User: The target is dynein light chain from Pentapetalae.

Target sequence: MLEGKALIEDTDMPVKMQIQAMACASQALDVYDVLDCKSIAAHIKKEFDKKYGGGWQCVVGSNFGCFFTHTKGTFIYFTLETLNFLIFKGASSPPSSPR

Starting antibody Fv, numbered sequentially along each chain: VH: EVTLKESGPALVKPTQTLTLTCTFSGFSLDTIGVGVGWIRQPPGKALEWLANIYKDDEKVYNPSLKNRLTISKDTSKNQVVLTMTNMDPVDTATYYCARSFLYPFDVWGQGTMVTVSS VL: DIQMTQSPSSLSASVGDRVTITCLASEDIDNLLAWYQQKPGKAPKLLIYAANTRQSGVPSRFSGSGSGTDYTLTISSLQPEDFATYYCQQLDSEPATFGGGTKVEIK

Predicted starting complex, target first:
């Protein structure tokens, strides 16, 4: 089924920011090979830094484990196509919701 | 395979209440970012958004119609119901239900034509 | 309410032509704009979201561009199956208003 290829696993982002995450990921997959996860992640981080200010982190891959602390309202974890995407802004104070 | 299908009366008399049911499959309203909405289109005219409902029972209505609209869901039946009171001939339109994903409507039902006349 | 002014209201073009449809928002909508295609007697189909991002399965001849208040849908090489009415929708604030539509006719 072509519809429903994207699935949000968890997030505390505002919906408008979630849309930007999906759009950025989709645009990166139009430019980069799915195996070039570093370039995909760099693209997404750069666009988020540009739009929302510095300090964003992005992890992309088919299989990874992560544990991290993030600023409230800046976290999303989703799948698009065959890849998992993690976007967040690191916390400078005690976390409200570690992920 | 995500599908939605509208059901309800094809003909309604002025002042009556319209009740439309959207039955969907292939997704759950318990999914993050997913909602179901209603959009109508009078013959030969533009699309008009009516209402959305989301996983946490959050409801959003077109402000110009808010006093006439009620949206509800029955998650056990995979159904969303729209009720519109005090129907008038100007409400004659095709009514669509559609899945929203992060606001845009990415999958639509086929629509159901509702005629309001004596 | 944000007003969406869509132009032209209709156009005729030949197969292979480049077609451009515009939507003008009354306020900045921060790229929160969708484009839909609707063929006669059918439900609308999502083509573009976030102003410039193609929905899965949409042919690459469809592209979206613009920012702020001015947005454009372009069909780079019109095909016979592209005969349809096209609608924009702003998604920045409620009500999520649609444009008036653009009917594309193939000569």
């Amino acid at each position: 089924m072509l519809e429903g290829k994207a699935l949000i696993e968890d997030t505390d982002m505002p919906v408008k920011m979630q849309i930007q995450a999906m759009a950025c990921a989709s645009q990166a997959l139009d430019v980069y090979d799915v195996l070039d996860c570093k370039s995909i992640a760099a693209h997404i981080k750069k666009e988020f830094d540009k739009k929302y200010g510095g300090g964003w982190q992005c992890v992309v891959g088919s299989n990874f484990g992560c544990f991290f602390t993030h600023t409230k309202g800046t976290f999303i974890y989703f799948t698009l196509e065959t890849l998992n995407f993690l976007i967040f802004k690191g916390a400078s104070s005690p976390p409200s919701s570690p992920r | 395979e995500v599908t939605l299908k509208e059901s309800g009366p094809a003909l309604v008399k002025p002042t009556q209440t319209l009740t439309l049911t959207c039955t969907f499959s292939g997704f759950s309203l318990d999914t993050i970012g997913v909602g179901v909405g209603w959009i109508r289109q009078p013959p030969g005219k533009a699309l008009e958004w009516l209402a959305n409902i989301y996983k946490d029972d959050e409801k959003v209505y077109n402000p110009s119609l808010k006093n006439r609209l009620t949206i509800s869901k029955d998650t056990s039946k995979n159904q969303v119901v729209l009720t519109m009171t005090n129907m008038d001939p100007v409400d004659t339109a095709t009514y669509y239900c559609a899945r929203s994903f992060l606001y845009p409507f990415d999958v639509w039902g086929q629509g159901t034509m509702v005629t309001v006349s004596s | 309410d944000i007003q969406m002014t869509q132009s032209p209201s209709s156009l005729s073009a030949s197969v292979g032509d480049r077609v451009t449809i515009t939507c003008l928002a009354s306020e900045d909508i921060d790229n929160l704009l969708a484009w839909y295609q609707q063929k006669p007697g059918k439900a609308p189909k999502l083509l573009i979201y976030a102003a410039n991002t193609r929905q899965s399965g949409v042919p690459s001849r469809f592209s979206g561009s613009g920012s702020g208040t001015d947005y454009t849908l372009t069909i780079s090489s019109l095909q016979p199956e592209d005969f349809a009415t096209y609608y924009c929708q702003q998604l920045d604030s409620e009500p999520a208003t649609f444009g008036g539509g653009t009917k594309v006719e193939i000569k």

All structures and binding outcomes here are computed predictions, with nothing measured in an experiment.

With H: and L: marking the antibody's heavy and light chains, and target residues unprefixed, what happens with H:Ile32 to Trp plus L:Asp30 to Tyr?

Expert: Predicted affinity is far lower. In the starting design, H:Ile32 in CDR-H1 rests against Ile8 on a target strand, and L:Asp30 in CDR-L1 forms a salt bridge with Lys51. The variant cannot be placed reliably, so its contacts are unknown. Added bulk or the lost charge could be responsible. The starting design remains the current lead.

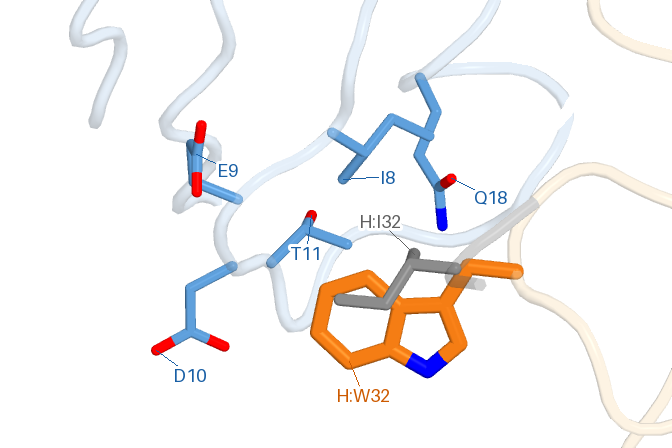
H:Ile32 to Trp near Ile8, Asp10 and Gln18, with the old side chain gray, the new one orange and target residues blue. Here and below, any dashes link polar atoms that lie close in one sampled model; the text follows the consensus of the predictions, so the two can differ.

User: What about H:Leu102 to Phe with H:Tyr103 to Phe?

Expert: The pair is predicted to weaken binding greatly. Both sit in CDR-H3, where H:Leu102 contacts Ile8, Gln18 and Ile19, and H:Tyr103 lies against Val15 and Ile19 on a target helix. No dependable binding arrangement emerges afterward. Since phenylalanine is hydrophobic too, side-chain shape or the tyrosine hydroxyl may matter.

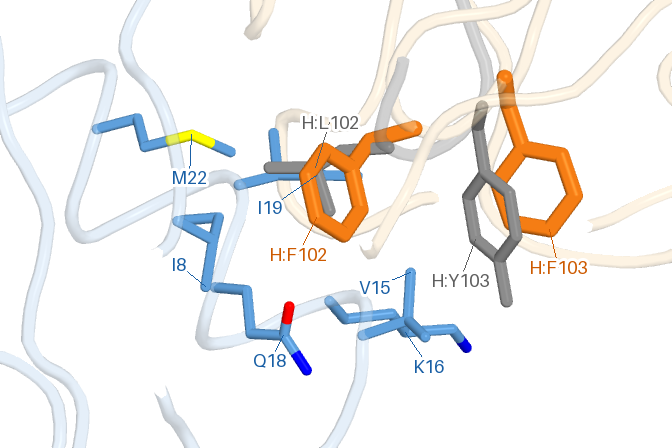
H:Leu102 to Phe and H:Tyr103 to Phe, with Ile8, Val15, Gln18 and Ile19.

User: And H:Ile32 to Arg with L:Leu32 to Asp?

Expert: This variant has lower predicted affinity. H:Arg32 keeps the Ile8 contact and adds a salt bridge to Asp10. In CDR-L1, L:Asp32 stays against Lys16 and pairs with its charge, but loses leucine's contact with Ile19. The new salt bridges may not repay the lost hydrophobic contact and the cost of stripping water from charged groups.

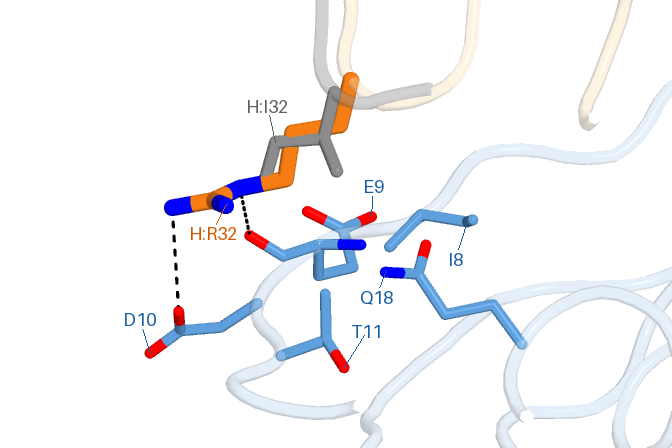
H:Ile32 to Arg beside Ile8 and Asp10.

User: How does H:Ile32 to Glu with H:Pro104 to Ala fare?

Expert: Binding is predicted to be much weaker, and the antibody's placement becomes uncertain. Glutamate puts a charge where isoleucine meets the nonpolar Ile8. H:Pro104 has no consistent target contact in the current lead, though it may shape CDR-H3. Either swap could contribute.

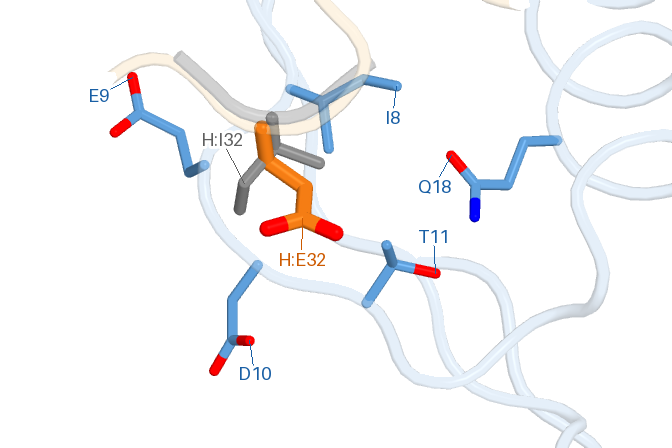
H:Ile32 to Glu near Ile8, Glu9 and Asp10.

User: What does H:Ile32 to Ala do alone?

Expert: It is predicted to weaken binding. Alanine still reaches Ile8, and the framework residue L:Tyr49 gains a contact with Met1. Isoleucine's larger branched side chain probably covers Ile8 better than a methyl group can.

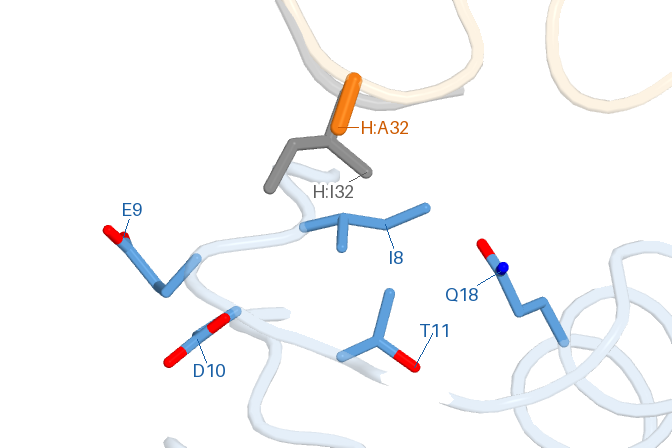
H:Ile32 to Ala beside the target strand from Ile8 to Thr11.

User: And H:Leu102 to Asn?

Expert: Predicted affinity drops sharply. Leucine spans strand residue Ile8 and helix residues Gln18 and Ile19, whereas the asparagine variant yields no trustworthy complex. The side chains are similar in size, which suggests that this largely nonpolar patch tolerates a polar amide poorly.

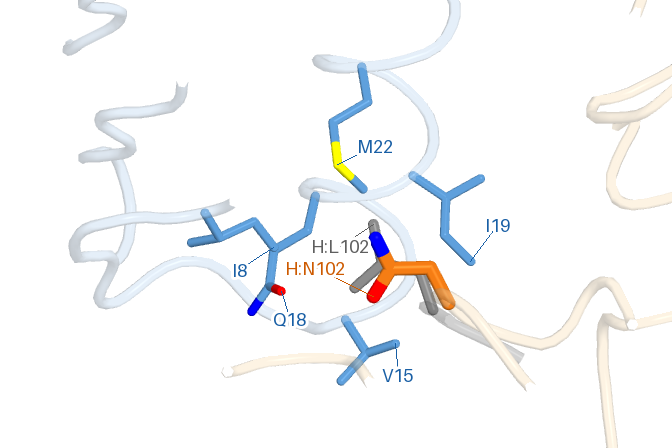
H:Leu102 to Asn among Ile8, Gln18, Ile19 and Met22.

User: What about H:Arg99 to Glu with L:Thr53 to Glu?

Expert: Together they lower predicted affinity. In CDR-H3, H:Arg99 only grazes Glu3 and Gly4, while its replacement hydrogen-bonds to the Met1 backbone. In CDR-L2, L:Thr53 sits against Ala23 and hydrogen-bonds to Gln27, but glutamate hardly reaches either.

The antibody shifts, gaining contacts with Met1 and Leu2 while losing L:Tyr49's contact with Ala23 and L:Asn52's hydrogen bond to Gln27. Gains at the target's N-terminus apparently fail to offset losses along the helix.

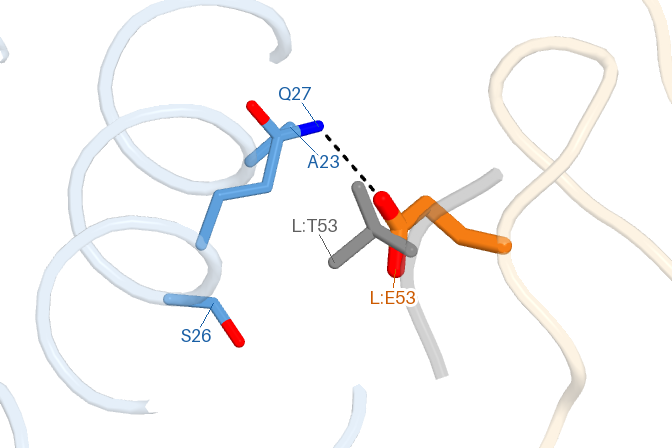
L:Thr53 to Glu near Ala23, Ser26 and Gln27.

User: How about L:Thr53 to Ala with L:Ser56 to Arg?

Expert: Predicted affinity is essentially unchanged. Alanine gives up the Gln27 hydrogen bond and most of the Ala23 contact. Further along CDR-L2, where serine only brushes Leu2, L:Arg56 forms salt bridges with the target's Asp30 and Glu81, contacts Leu29 and hydrogen-bonds to the Ser26 backbone.

Elsewhere, L:Asp30 switches from Lys51 to Lys16, L:Leu32 leaves Ile19, and L:Asn52 loses Gln27. Gains and losses seem to cancel, and neither swap is kept.

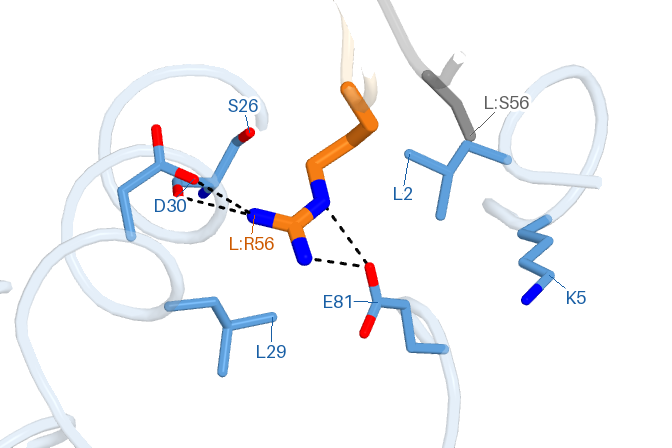
L:Ser56 to Arg with the target's Ser26, Leu29, Asp30 and Glu81.

User: What happens with H:Tyr103 to Arg?

Expert: This swap is predicted to strengthen binding. Tyrosine contacts Val15 and Ile19, while arginine contacts only Val15 here and forms no salt bridge with the target. Its long aliphatic stem can lie against a nonpolar residue, but the contacts do not explain the gain. This variant becomes the current lead.

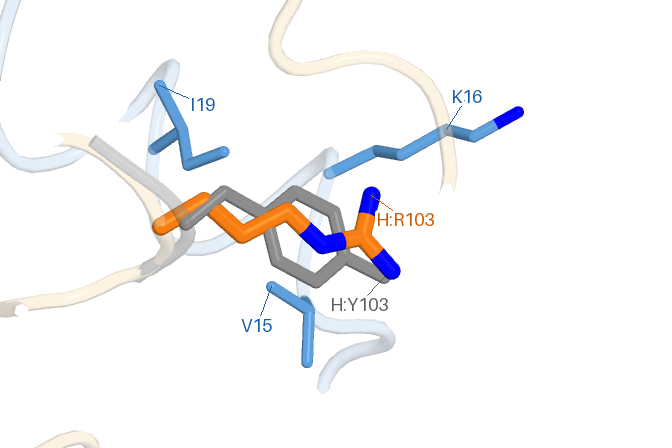
H:Tyr103 to Arg beside Val15, Lys16 and Ile19.

User: On that background, what about L:Gln55 to Leu with L:Asp92 to Tyr?

Expert: Predicted affinity is higher. In CDR-L2, L:Gln55 touches Met1 and hydrogen-bonds to its backbone, whereas leucine only skims Met1, Leu2 and Glu3. In CDR-L3, L:Tyr92 replaces aspartate's salt bridge to Lys16 with a hydrogen bond and close packing, plausibly suiting both lysine's polar tip and its hydrocarbon stem.

L:Leu32 also gains Gln20, and L:Tyr49 gains Ile19. Neither swap can be credited alone, and both join H:Arg103 in the current lead.

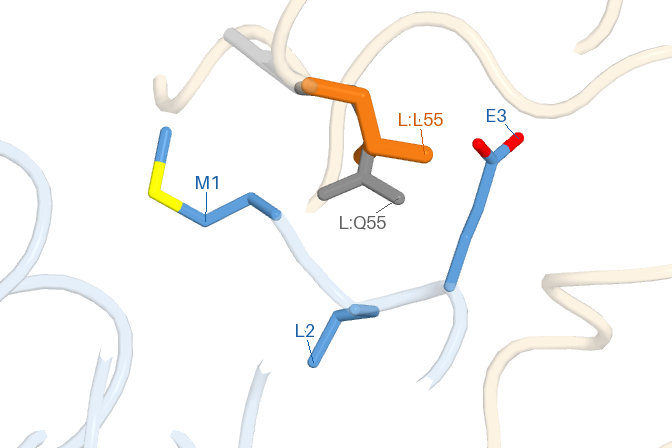
L:Gln55 to Leu near Met1, Leu2 and Glu3.

User: And L:Tyr49 to Phe with L:Ser56 to Ala?

Expert: Predicted binding stays about level. Phenylalanine lacks the hydroxyl for tyrosine's hydrogen bonds to the Met22 and Ala23 backbone, and it loses Ile19, but its ring lies against Leu2, Met22 and Ala23. L:Ala56 picks up Met1, while H:Asp106 and L:Leu55 engage Glu3. The hydroxyl may be dispensable, or these gains may compensate. The current lead is unchanged.

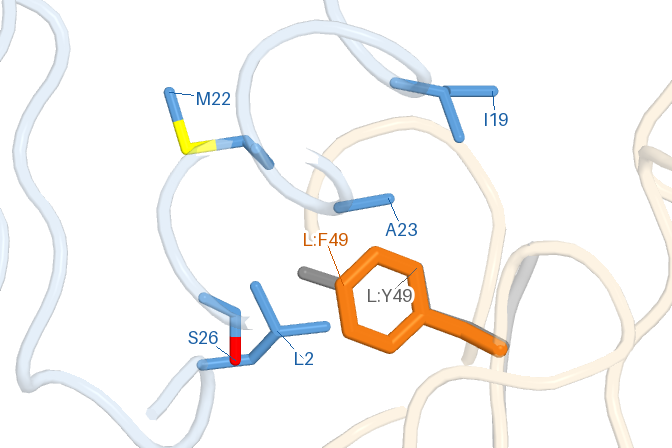
L:Tyr49 to Phe with Leu2, Ile19, Met22 and Ala23.

User: What about H:Arg103 to Tyr with H:Pro104 to Ala?

Expert: Predicted affinity falls steeply. In the current lead, H:Arg103 reaches both Val15 and Ile19. Tyrosine retains only Val15, and L:Thr53 loses Ala23. Neither proline nor alanine at H:104 consistently meets the target. The result agrees with the earlier preference for arginine, though alanine may also alter the loop.

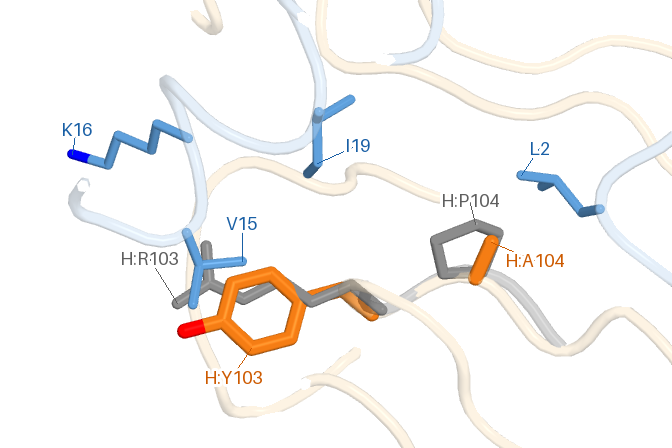
H:Arg103 to Tyr and H:Pro104 to Ala, with Leu2, Val15 and Ile19.

User: How does H:Leu102 to Met with H:Arg103 to Trp compare?

Expert: It is predicted to weaken binding substantially. Methionine keeps Ile8, Gln18 and Ile19 but misses Met22, which leucine also reaches in the current lead. Tryptophan makes no lasting target contact, giving up Val15 and Ile19, and L:Tyr92's hydrogen bond with Lys16 gives way to one involving backbone. A bigger hydrophobic side chain does not guarantee more contact.

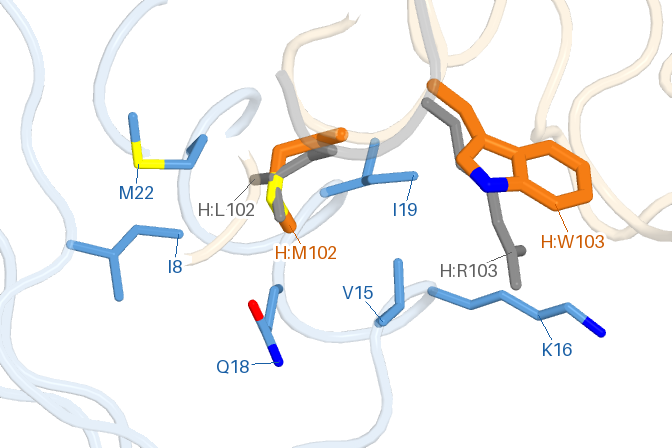
H:Leu102 to Met and H:Arg103 to Trp, with Ile8, Val15, Ile19 and Met22.

User: What does L:Asp30 to Tyr do by itself?

Expert: The result is far lower predicted affinity. L:Asp30 provides the Lys51 salt bridge and a backbone hydrogen bond with Gln20, while tyrosine lies against Ala23 and Gln27 instead. The antibody shifts: its heavy chain gains contacts with Met1, Pro14 and Val15, but H:Arg103 loses Val15 and L:Leu32 loses Lys16 and Ile19. The small acidic side chain probably helps hold the interface in register.

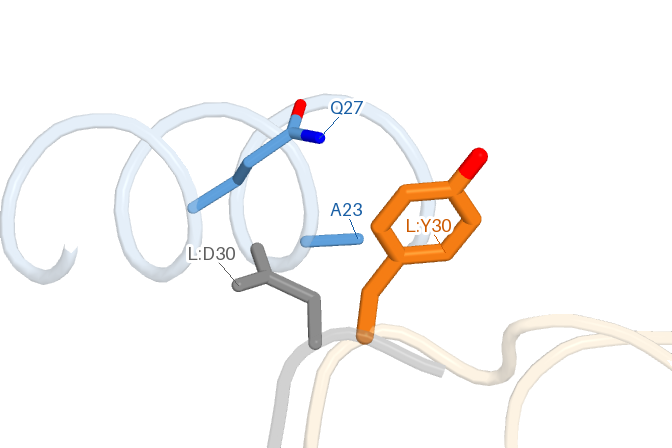
L:Asp30 to Tyr near Ala23 and Gln27, with the old binder overlaid on the new pose.

User: And H:Arg103 to Gly?

Expert: Much weaker binding is predicted. Without a side chain, this position loses Val15 and Ile19, and L:Tyr92 again switches to a backbone hydrogen bond with Lys16. This lone swap points to a substantial role for arginine, perhaps in covering the helix, although glycine's flexibility could also loosen CDR-H3.

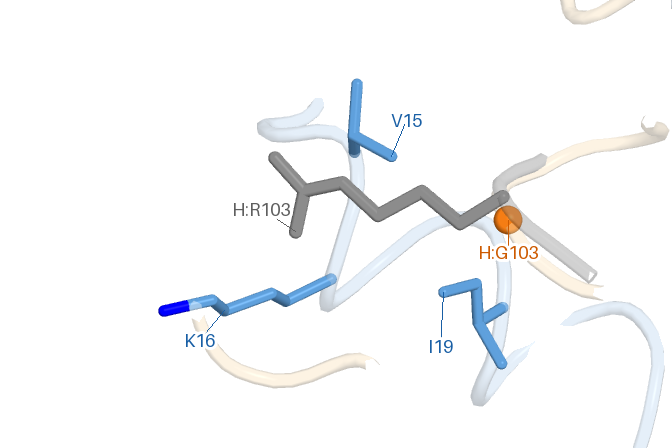
H:Arg103 to Gly near Val15, Lys16 and Ile19.

User: What about H:Arg103 to Leu with L:Asp30 to Tyr?

Expert: This combination greatly lowers predicted affinity. Leucine preserves the Val15 and Ile19 contacts, but L:Tyr30 loses the Lys51 salt bridge and merely grazes Gln20. L:Leu32 loses Gln20, and L:Tyr92 makes the same hydrogen-bond switch. Because the tyrosine swap is so damaging alone, leucine's own effect remains unclear.

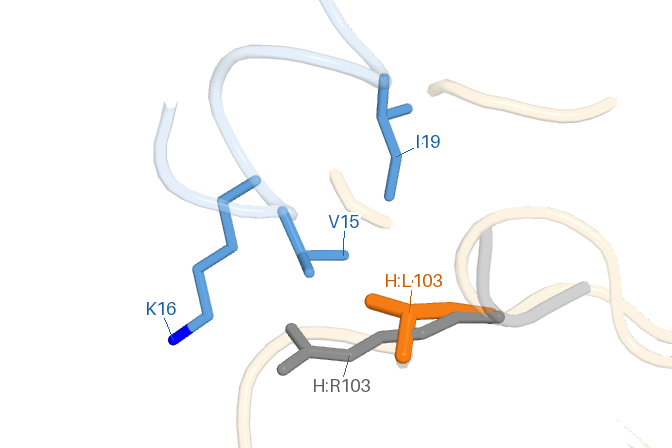
H:Arg103 to Leu beside Val15, Lys16 and Ile19.

User: How about H:Arg99 to Lys with H:Arg103 to Lys?

Expert: These swaps are predicted to weaken binding severely. The antibody adopts a different orientation. H:Lys99 forms a salt bridge with Glu3, which arginine only brushes, and H:Lys103 leaves Val15 and Ile19 for a hydrogen bond to Ser26 and a salt bridge with the target's Asp30. Positive charge alone seems insufficient, so arginine's shape or hydrogen bonding may matter at either position.

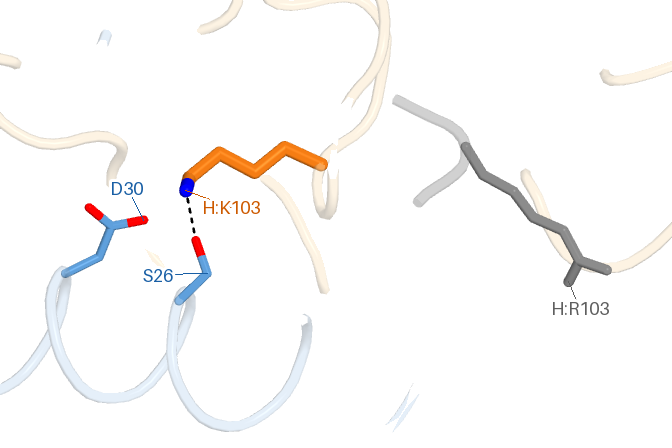
H:Arg103 to Lys near the target's Ser26 and Asp30, with the old binder overlaid on the new pose.

User: What happens with H:Pro104 to Ile plus L:Pro95 to Ile?

Expert: Predicted affinity rises. H:Ile104 reaches Leu2, where proline has no consistent contact, while L:95 in CDR-L3 makes no lasting target contact before or after. H:Leu102 gains Val15 and L:Leu55 gains Glu3, although H:Arg103 and L:Tyr49 lose Ile19. Hydrophobic contact with Leu2 may help, as may reshaping either loop, but the effects cannot be separated. Both swaps enter the current lead.

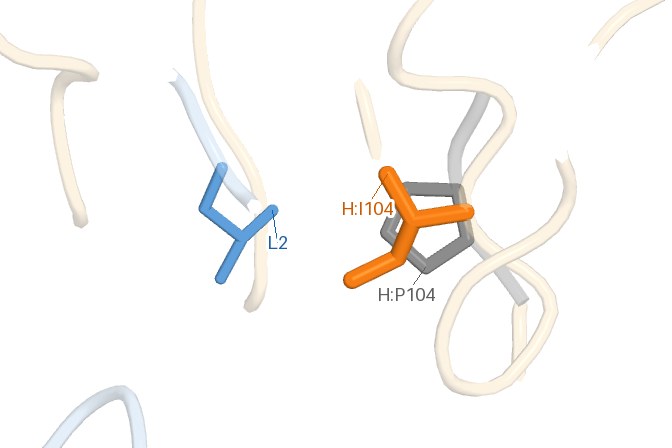
H:Pro104 to Ile beside Leu2.

User: Which design is best overall?

Expert: It is the one combining H:Tyr103 to Arg, H:Pro104 to Ile, L:Gln55 to Leu, L:Asp92 to Tyr and L:Pro95 to Ile. Its predicted affinity is far higher than the starting design's, and its interface is modelled with confidence.

Final sequence: VH: EVTLKESGPALVKPTQTLTLTCTFSGFSLDTIGVGVGWIRQPPGKALEWLANIYKDDEKVYNPSLKNRLTISKDTSKNQVVLTMTNMDPVDTATYYCARSFLRIFDVWGQGTMVTVSS VL: DIQMTQSPSSLSASVGDRVTITCLASEDIDNLLAWYQQKPGKAPKLLIYAANTRLSGVPSRFSGSGSGTDYTLTISSLQPEDFATYYCQQLYSEIATFGGGTKVEIK

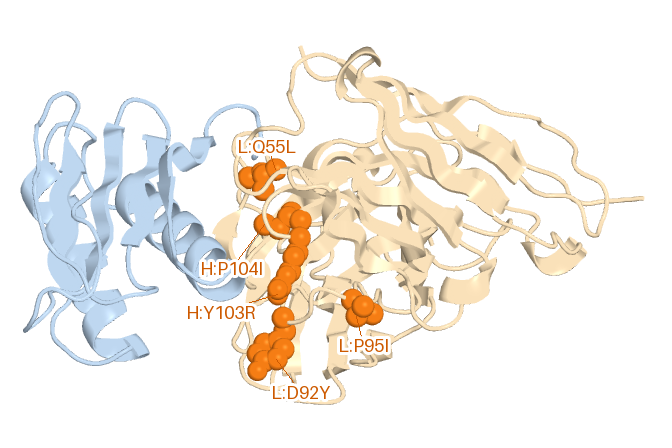
The whole final complex, with the target pale blue, the binder pale orange and side chains that differ from the start as orange spheres.

User: What does this target want from a binder?

Expert: The predictions favor well-fitted nonpolar side chains over Ile8 and the neighboring helix face at Val15 and Ile19. That means isoleucine at H:32 and leucine at H:102, with arginine at H:103 lying against Val15. H:Phe101 extends the coverage to Met1, Leu2 and Ala6, and H:Ile104 also meets Leu2.

On the light chain, they favor an acidic L:Asp30 facing Lys51, with L:Leu32 and the aromatic L:Tyr92 against Lys16. An aromatic ring at L:49 covers Met22 and Ala23, and the small polar L:Asn52 and L:Thr53 hydrogen-bond to Gln27. L:Tyr92 is supported only together with L:Leu55, and H:Ile104 only together with L:Ile95.

The predictions argue most directly against shrinking H:Ile32, putting a polar amide at H:102, removing the H:103 side chain or placing tyrosine at L:30. They also caution against trading contacts along the helix for new salt bridges, since those variants have similar or lower predicted affinity.